# Substitutions in an antibody Fv against 4a-hydroxytetrahydrobiopterin dehydratase

The target is 4a-hydroxytetrahydrobiopterin dehydratase from Acidobacteriota.

Target sequence: MTWIEKDNALEREIRTPDFLSAFNLVSRLVAPAEALNHHPDVAFGWGYVRIRLTTHDAGGLTDKDRTLAARIDEAIKPFAG

Starting Fv, numbered sequentially along each chain: VH: EVQLQQSGPVLVKPGASVKISCKASGYVEIVYIDHWVRQSNGKSLEWIGRILNLLDITSYKHNFKDKASLTVDKSSSTAYMELHSLTSEDSAVYYCARNNIKYWGQGTTLTVSS VL: QAVVTQESALTTSPGETVTLTCRSSTGAGAGLRNANWVQEKPDHLFTGLIAGAIFRAPGVPARFSGSLIGDKAALTITGAQTEDEAIYFCALETSDSVVFGGGTKLTVL

Predicted complex (target, then binder):
């Protein structure tokens, strides 16, 4: 729920209990990304997921990024602590 | 969210084998770990092993390596633990637990009696 | 061969804050960040409360919190309720094992 606007992107980092939890959180991003045909950049490892939203062909943030951020928040709500 | 339902109580004689089931319902993650734990006669919990549903990768506590065999049926979201060569010391309540042991089954009472 | 040590019993009163602790014989780095807290209520009803030392499981009341304090994992109940009377187990997860403590019996009077 705490997206940070930085370098023309929305970024969110979510701490998780382990690597499996991080992977399962990332898997929750697939449905909203495919439904909007707009896709995040994601990095994850043991204990974390980092999500970055931007519109590459626009060179910065658009309403697609903000819409996807809201959909991601709902999709990961059970996992975000 | 996730409910784990275990098979009913079992009474068997020494030397028998038994297979305990643990069926998940509700939301089921793509990749999950099922743990098996037992509690003997009011004692502390004893971890038996775990299975990752991806490629059925198992890990067992050393003293359970020859006692327990863990499997998963992904199509039915059901985990199984088979216990072998039972003795009265194996009498306990057996639990399945999922993902960081946050979701637990109701337990399966195993009684091994002559 | 880690041994997980917990208080055997604690007594508190409704509305009070109580902290249960969990220590590993192998010291502070031996999987404390993987500590899990589990509640056993009467009739062998087990519920996971805290995973990864600090992450409250879905549906667990906000009065339950997990933390790391020095060389211990801690479960704090802020504003204990009579329904919190239970046995609380700490479990430490390693790469290939899970080790349970003996459990803390919490009485709420």
């Amino acid at each position: 729920m705490t997206w940070i606007e930085k370098d023309n992107a929305l970024e969110r980092e979510i701490r998780t209990p382990d690597f499996l939890s991080a992977f399962n959180l990332v898997s929750r991003l697939v449905a909203p990304a495919e439904a909007l045909n707009h896709h995040p950049d994601v990095a994850f490892g043991w204990g974390y997921v980092r999500i970055r939203l931007t519109t590459h062909d626009a060179g910065g943030l658009t309403d697609k990024d903000r819409t996807l951020a809201a959909r991601i928040d709902e999709a990961i709500k059970p996992f975000a602590g | 969210e996730v409910q784990l339902q275990q098979s009913g109580p079992v009474l068997v004689k020494p030397g028998a084998s038994v297979k305990i089931s643990c069926k998940a319902s509700g939301y089921v993650e793509i990749v999950y770990i099922d743990h098996w734990v037992r509690q003997s006669n009011g004692k502390s919990l004893e971890w038996i092993g775990r299975i990752l549903n991806l490629l059925d990768i198992t890990s067992y506590k050393h003293n359970f390596k020859d006692k327990a065999s863990l499997t998963v049926d992904k199509s039915s979201s059901t985990a199984y633990m088979e216990l072998h060569s039972l003795t009265s010391e194996d009498s306990a309540v057996y639990y399945c637990a999922r993902n960081n042991i946050k979701y637990w089954g109701q337990g399966t009472t195993l009684t091994v009696s002559s | 061969q880690a041994v997980v040590t917990q208080e055997s019993a604690l007594t508190t009163s409704p509305g009070e804050t109580v902290t249960l602790t969990c220590r590993s014989s192998t010291g502070a780095g031996a999987g404390l960040r993987n500590a899990n807290w589990v509640q056993e209520k009467p009739d062998h009803l087990f519920t996971g409360l805290i995973a990864g030392a600090i992450f409250r499981a879905p549906g667990v009341p906000a009065r339950f919190s997990g933390s790391l304090i020095g060389d211990k994992a801690a479960l704090t109940i802020t504003g204990a309720q009579t329904e919190d009377e239970a046995i609380y187990f700490c479990a430490l997860e390693t790469s290939d094992s899970v080790v349970f403590g003996g459990g803390t019996k919490l009485t709420v009077l």

All structures and binding outcomes here are computed predictions, not measurements.

## Light R33G

The predicted effect of light R33G is unfavorable for binding. In the starting design, our first incumbent, this CDR-L1 arginine only grazes target W46, yet with glycine the antibody cannot be placed reliably. So faint a contact hardly explains the loss, though glycine may loosen the loop.

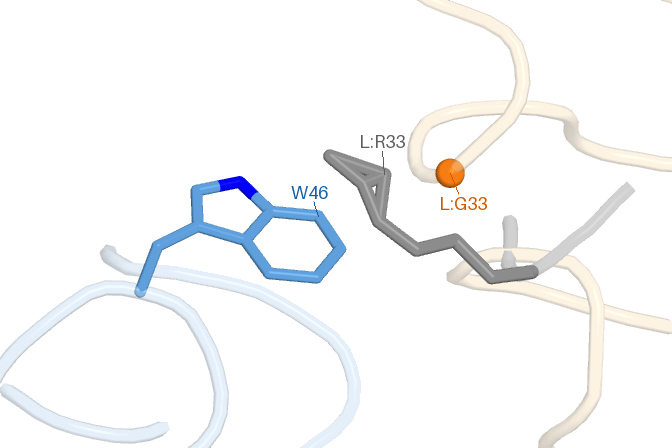
Light R33G is shown with target W46, with the old side chain in gray, the new in orange and the target in blue. Throughout, dashed lines are the polar contacts of just the one model drawn; the discussion ignores those that don't recur across predictions.

## Heavy Y32R / light R33T

Heavy Y32R / light R33T brings a predicted loss of affinity. Heavy Y32 brushes target L20 and light R33 brushes target W46, while the candidate has no dependable binding geometry. Light R33 may matter more than its contact suggests, but either substitution could be responsible.

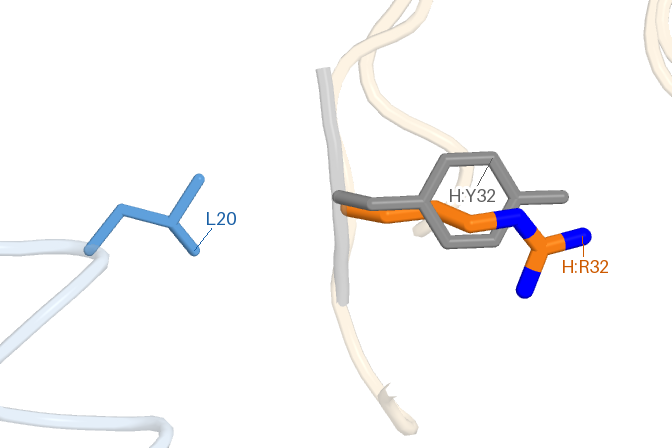
Heavy Y32R is shown with target L20.

## Light N34K

With light N34K, modelled binding is on par with the incumbent's. The asparagine sits at the fringe of target P17 and W46, whereas the longer lysine rests against the tryptophan. Meanwhile heavy Y27 stops packing against target R28, which may offset any benefit. The starting design stays.

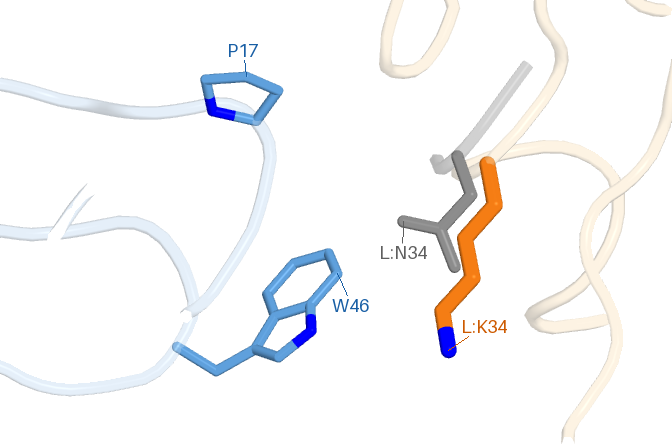
Light N34K is shown with target P17 and W46.

## Heavy Y27H/N99Y

Heavy Y27H/N99Y is probably indistinguishable from the incumbent in predicted binding, and is not kept. In CDR-H1, histidine gives up the tyrosine's hydrogen bond and packing with target R28. In CDR-H3, the asparagine skims target L20, and its replacement finds no lasting partner. Those contacts appear dispensable in this setting.

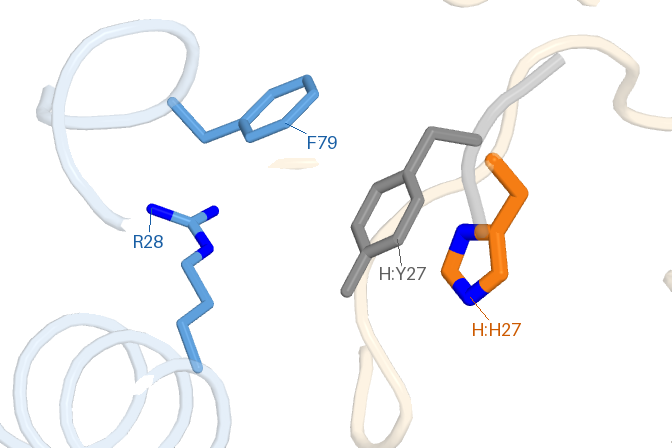
Heavy Y27H is shown with target R28 and F79.

## Heavy Y27E / light F55P

Heavy Y27E / light F55P is predicted to perform worse than the incumbent. It removes the aromatic rings that meet target R28 and target R15, T16 and P17, respectively, and no trustworthy pose emerges. Proline may also distort CDR-L2, but the two effects cannot be separated.

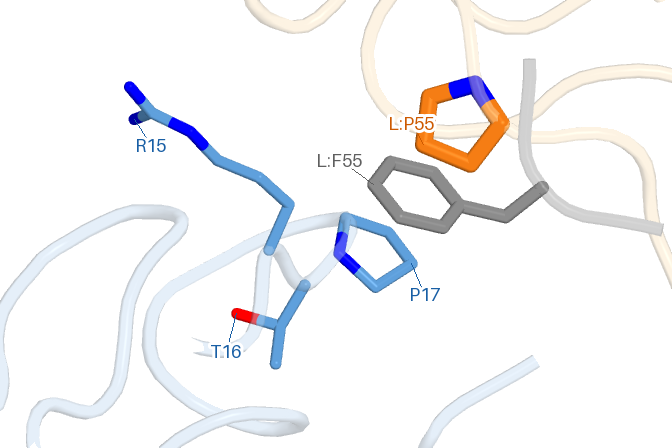
Light F55P is shown with target R15, T16 and P17.

## Heavy V28T / light N34R

Heavy V28T / light N34R is expected to gain affinity and becomes the incumbent. Heavy V28 has no stable contact, but threonine, similar in shape, adds a hydroxyl and hydrogen-bonds to target R28. Light R34 lies against target W46, which the asparagine hardly reaches, and arginine's flat, charged end generally suits an aromatic face. Heavy Y27 loses its packing with target R28. Either substitution, or both, may supply the gain.

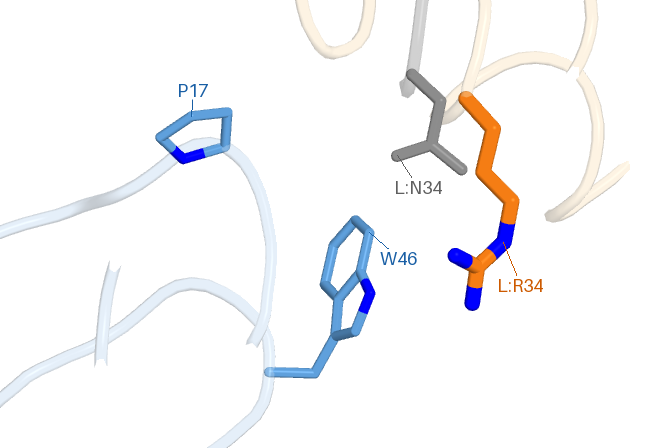
Light N34R is shown with target P17 and W46.

## Heavy E29S

The computed effect of heavy E29S is neutral, so glutamate stays. In the incumbent it packs against target N24 and F79 and forms a salt bridge with target R28, while serine retains only the N24 contact. The bridge apparently adds little, perhaps because pairing charges costs them favorable contact with water.

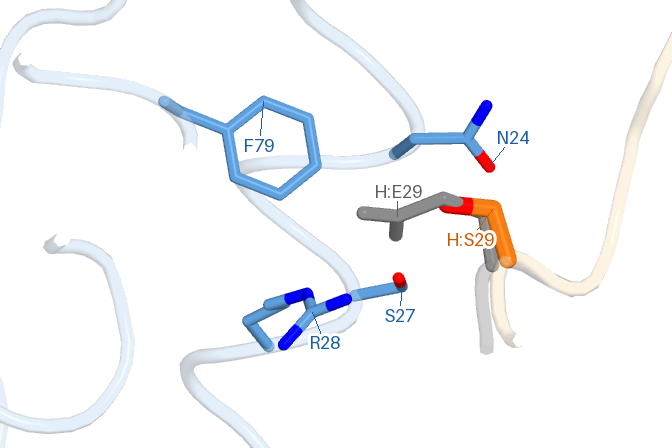
Heavy E29S is shown with target N24, S27, R28 and F79.

## Light F55V

Light F55V leaves predicted affinity level and is not adopted. Valine still covers target T16 and P17 but lacks phenylalanine's reach to R15. Elsewhere, heavy N100 gains packing with target P17 and a hydrogen bond to target S21, which may compensate.

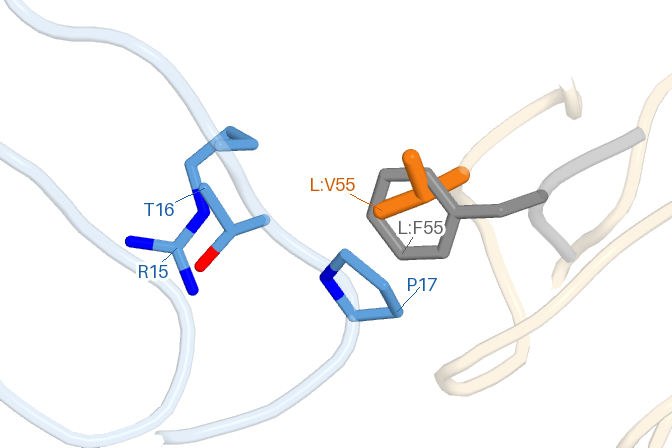
Light F55V is shown with target R15, T16 and P17.

## Heavy I30L/I101L

For heavy I30L/I101L, modelled binding roughly matches that of the incumbent, which stays. Either isomer at heavy 30 only skims target N24 and S27, and neither at heavy 101 engages the target consistently. Similar chemistry and unchanged contacts fit the result.

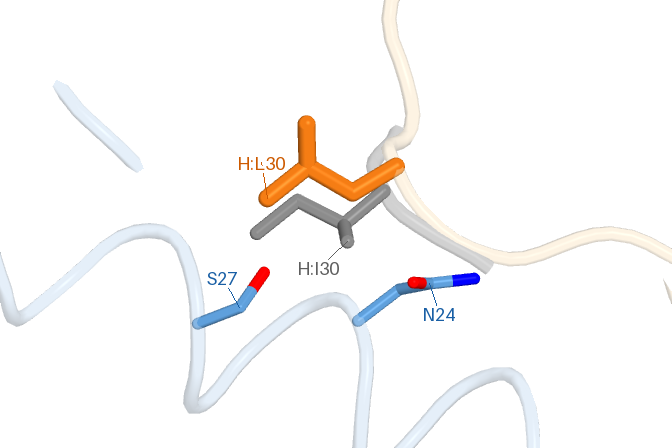
Heavy I30L is shown with target N24 and S27.

## Heavy E29I / light F55M

The prediction flags heavy E29I / light F55M as probably looser than the incumbent. The candidate gives up the charge that pairs with target R28 and the ring that spans target R15 to P17, and its placement is uncertain. Since serine and valine are tolerated at these respective positions, those losses individually seem insufficient. The new shapes, or their combination, may be the difficulty.

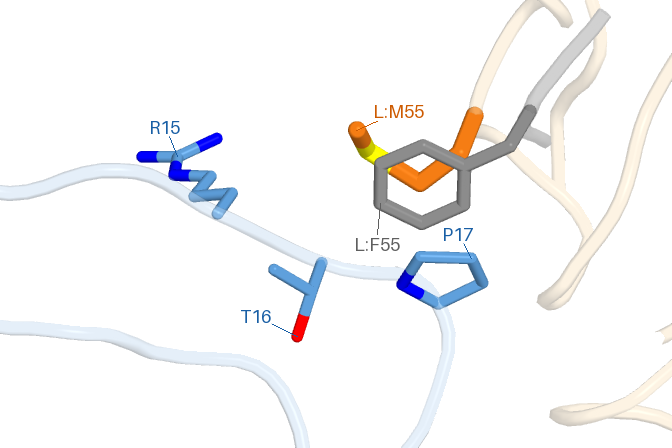
Light F55M is shown with target R15, T16 and P17.

## Heavy E29Y/I30L

Heavy E29Y/I30L is predicted to perform better than the incumbent and replaces it. Tyrosine gives up the salt bridge but spreads across target N24, R28, F79, A80 and G81, hydrogen-bonding to the A80 backbone. Other residues join in at the target's C-terminal end: heavy N99 and Y103 hydrogen-bond to the backbones of target G81 and A80, respectively, and light P58 meets target A80.

Heavy L30 remains as peripheral as isoleucine. The contacts suggest that a broad ring with a polar tip secures the target's tail, although tyrosine is not tested alone.

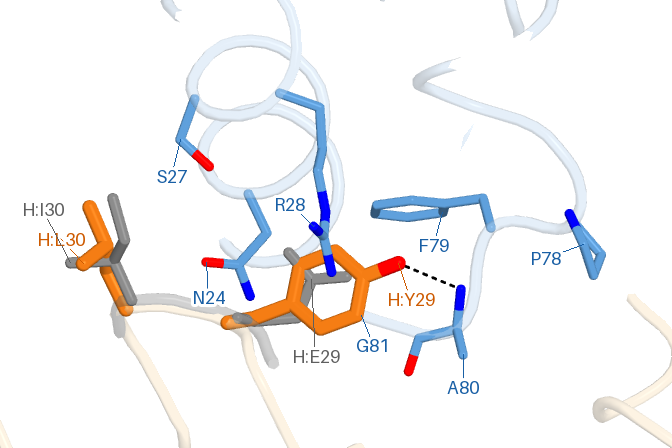
Heavy E29Y/I30L is shown with target N24, S27, R28 and P78 through G81.

## Heavy V31A

Heavy V31A is expected to gain affinity and is carried forward. Alanine loses valine's contact with target L20 but keeps the packing against target F23 and the backbone hydrogen bond to target N24. Neighboring heavy L30 now also packs against F23 and makes a backbone hydrogen bond to N24. A smaller side chain plausibly lets the loop settle closer to this helix.

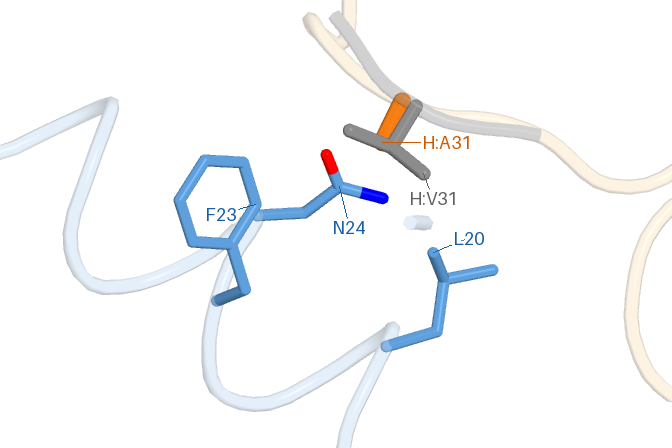
Heavy V31A is shown with target L20, F23 and N24.

## Heavy Y29E / light R34N

The predicted effect of heavy Y29E / light R34N is unfavorable. Glutamate restores the salt bridge to target R28 but releases target F79 through G81, and heavy N99 and Y103 lose their bonds to that tail. Heavy Y27 also loses a hydrogen bond to target N24, though heavy L54 gains contact with target F23. Light N34 still packs against target W46, so the heavy substitution is the likelier cause, without being isolated.

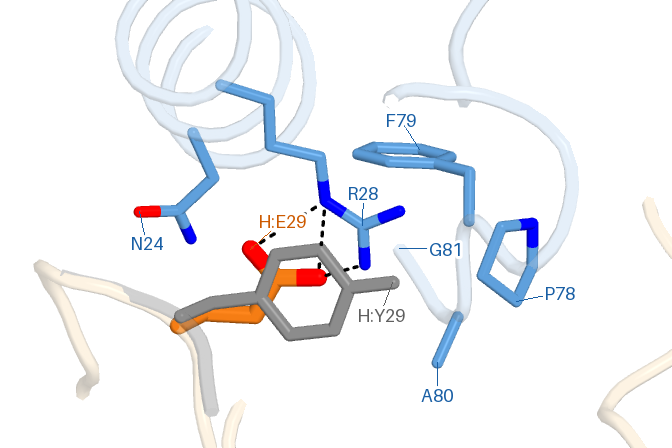
Heavy Y29E is shown with target N24, R28 and P78 through G81.

## Heavy Y27N

Heavy Y27N brings a large predicted loss of affinity. The short asparagine does not hold the tyrosine's hydrogen bond to target N24, and heavy Y29 loses its grip on target R28 and A80. Heavy Y27 may therefore help position heavy Y29. Histidine's earlier tolerance could reflect its ring, or a loop that did not yet carry that second tyrosine.

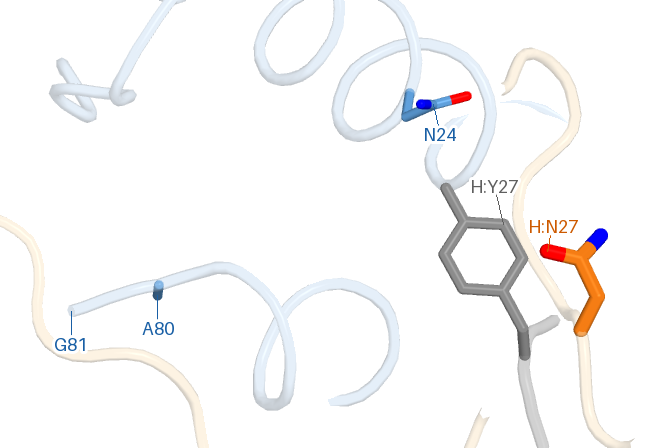
Heavy Y27N is shown with target N24, A80 and G81.

## Heavy L30R / light P58D

With heavy L30R / light P58D, modelled binding is far weaker than the incumbent's. Arginine preserves leucine's contacts with target F23 and N24, but not S27. Aspartate abandons proline's packing against target A80 and merely grazes target P78, while heavy Y29 loses target A80 and G81. Either new charge could be unsettling the fit around the tail.

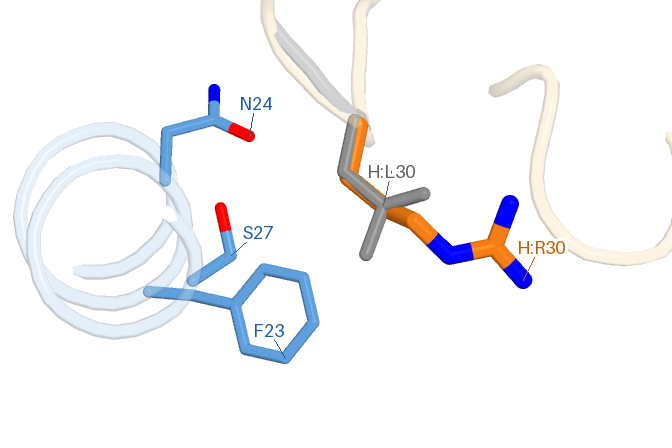
Heavy L30R is shown with target F23, N24 and S27.

## Heavy A31P

Heavy A31P is flagged as probably far looser than the incumbent, and the prediction yields no convincing pose. Alanine fits against target F23 and makes a backbone hydrogen bond with target N24. Proline lacks an amide hydrogen and restricts the backbone, so it may break that bond or reshape the loop.

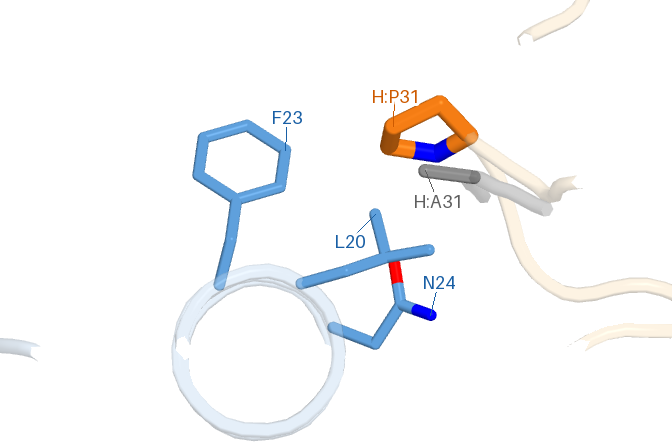
Heavy A31P is shown with target L20, F23 and N24.

## The resulting design

The best design is the candidate that adds heavy V31A, carrying heavy V28T/E29Y/I30L/V31A and light N34R in all. Its predicted binding is far better than the starting design's, with moderate confidence in the interface.

Final sequence: VH: EVQLQQSGPVLVKPGASVKISCKASGYTYLAYIDHWVRQSNGKSLEWIGRILNLLDITSYKHNFKDKASLTVDKSSSTAYMELHSLTSEDSAVYYCARNNIKYWGQGTTLTVSS VL: QAVVTQESALTTSPGETVTLTCRSSTGAGAGLRRANWVQEKPDHLFTGLIAGAIFRAPGVPARFSGSLIGDKAALTITGAQTEDEAIYFCALETSDSVVFGGGTKLTVL

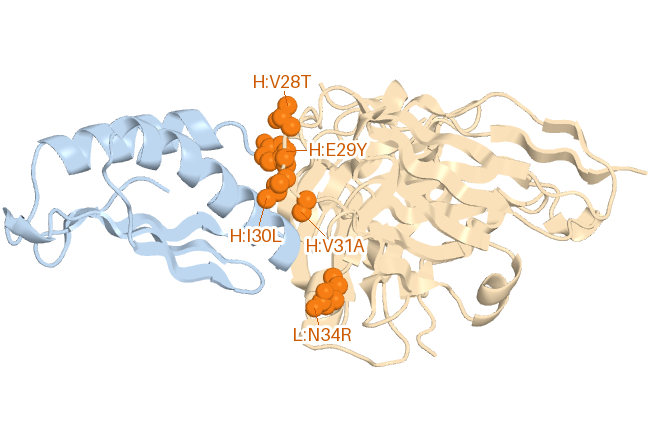
The final complex is shown with the target in pale blue, the binder in pale orange and the side chains that differ from the start as orange spheres.

## What this target wants

The predictions favor a CDR-H1 that fits closely against target F23, N24 and R28 while reaching the C-terminal tail. That means tyrosines at heavy 27 and 29, a small hydrogen-bonding residue at heavy 28, an aliphatic one at heavy 30 and alanine at heavy 31. Heavy N99, heavy Y103 and light P58 support the tail, while heavy I33 and N100 meet target L20 and D18.

On the light chain, the favored design has arginines at 33 and 34 against target W46, and a hydrophobic residue at 55 over target T16 and P17.

The predictions disfavor proline at heavy 31, glycine at light 33 and, with heavy Y29 present, asparagine at heavy 27. They also disfavor the charged pair heavy L30R / light P58D, and give no reason to trade contact with the tail for a salt bridge to target R28.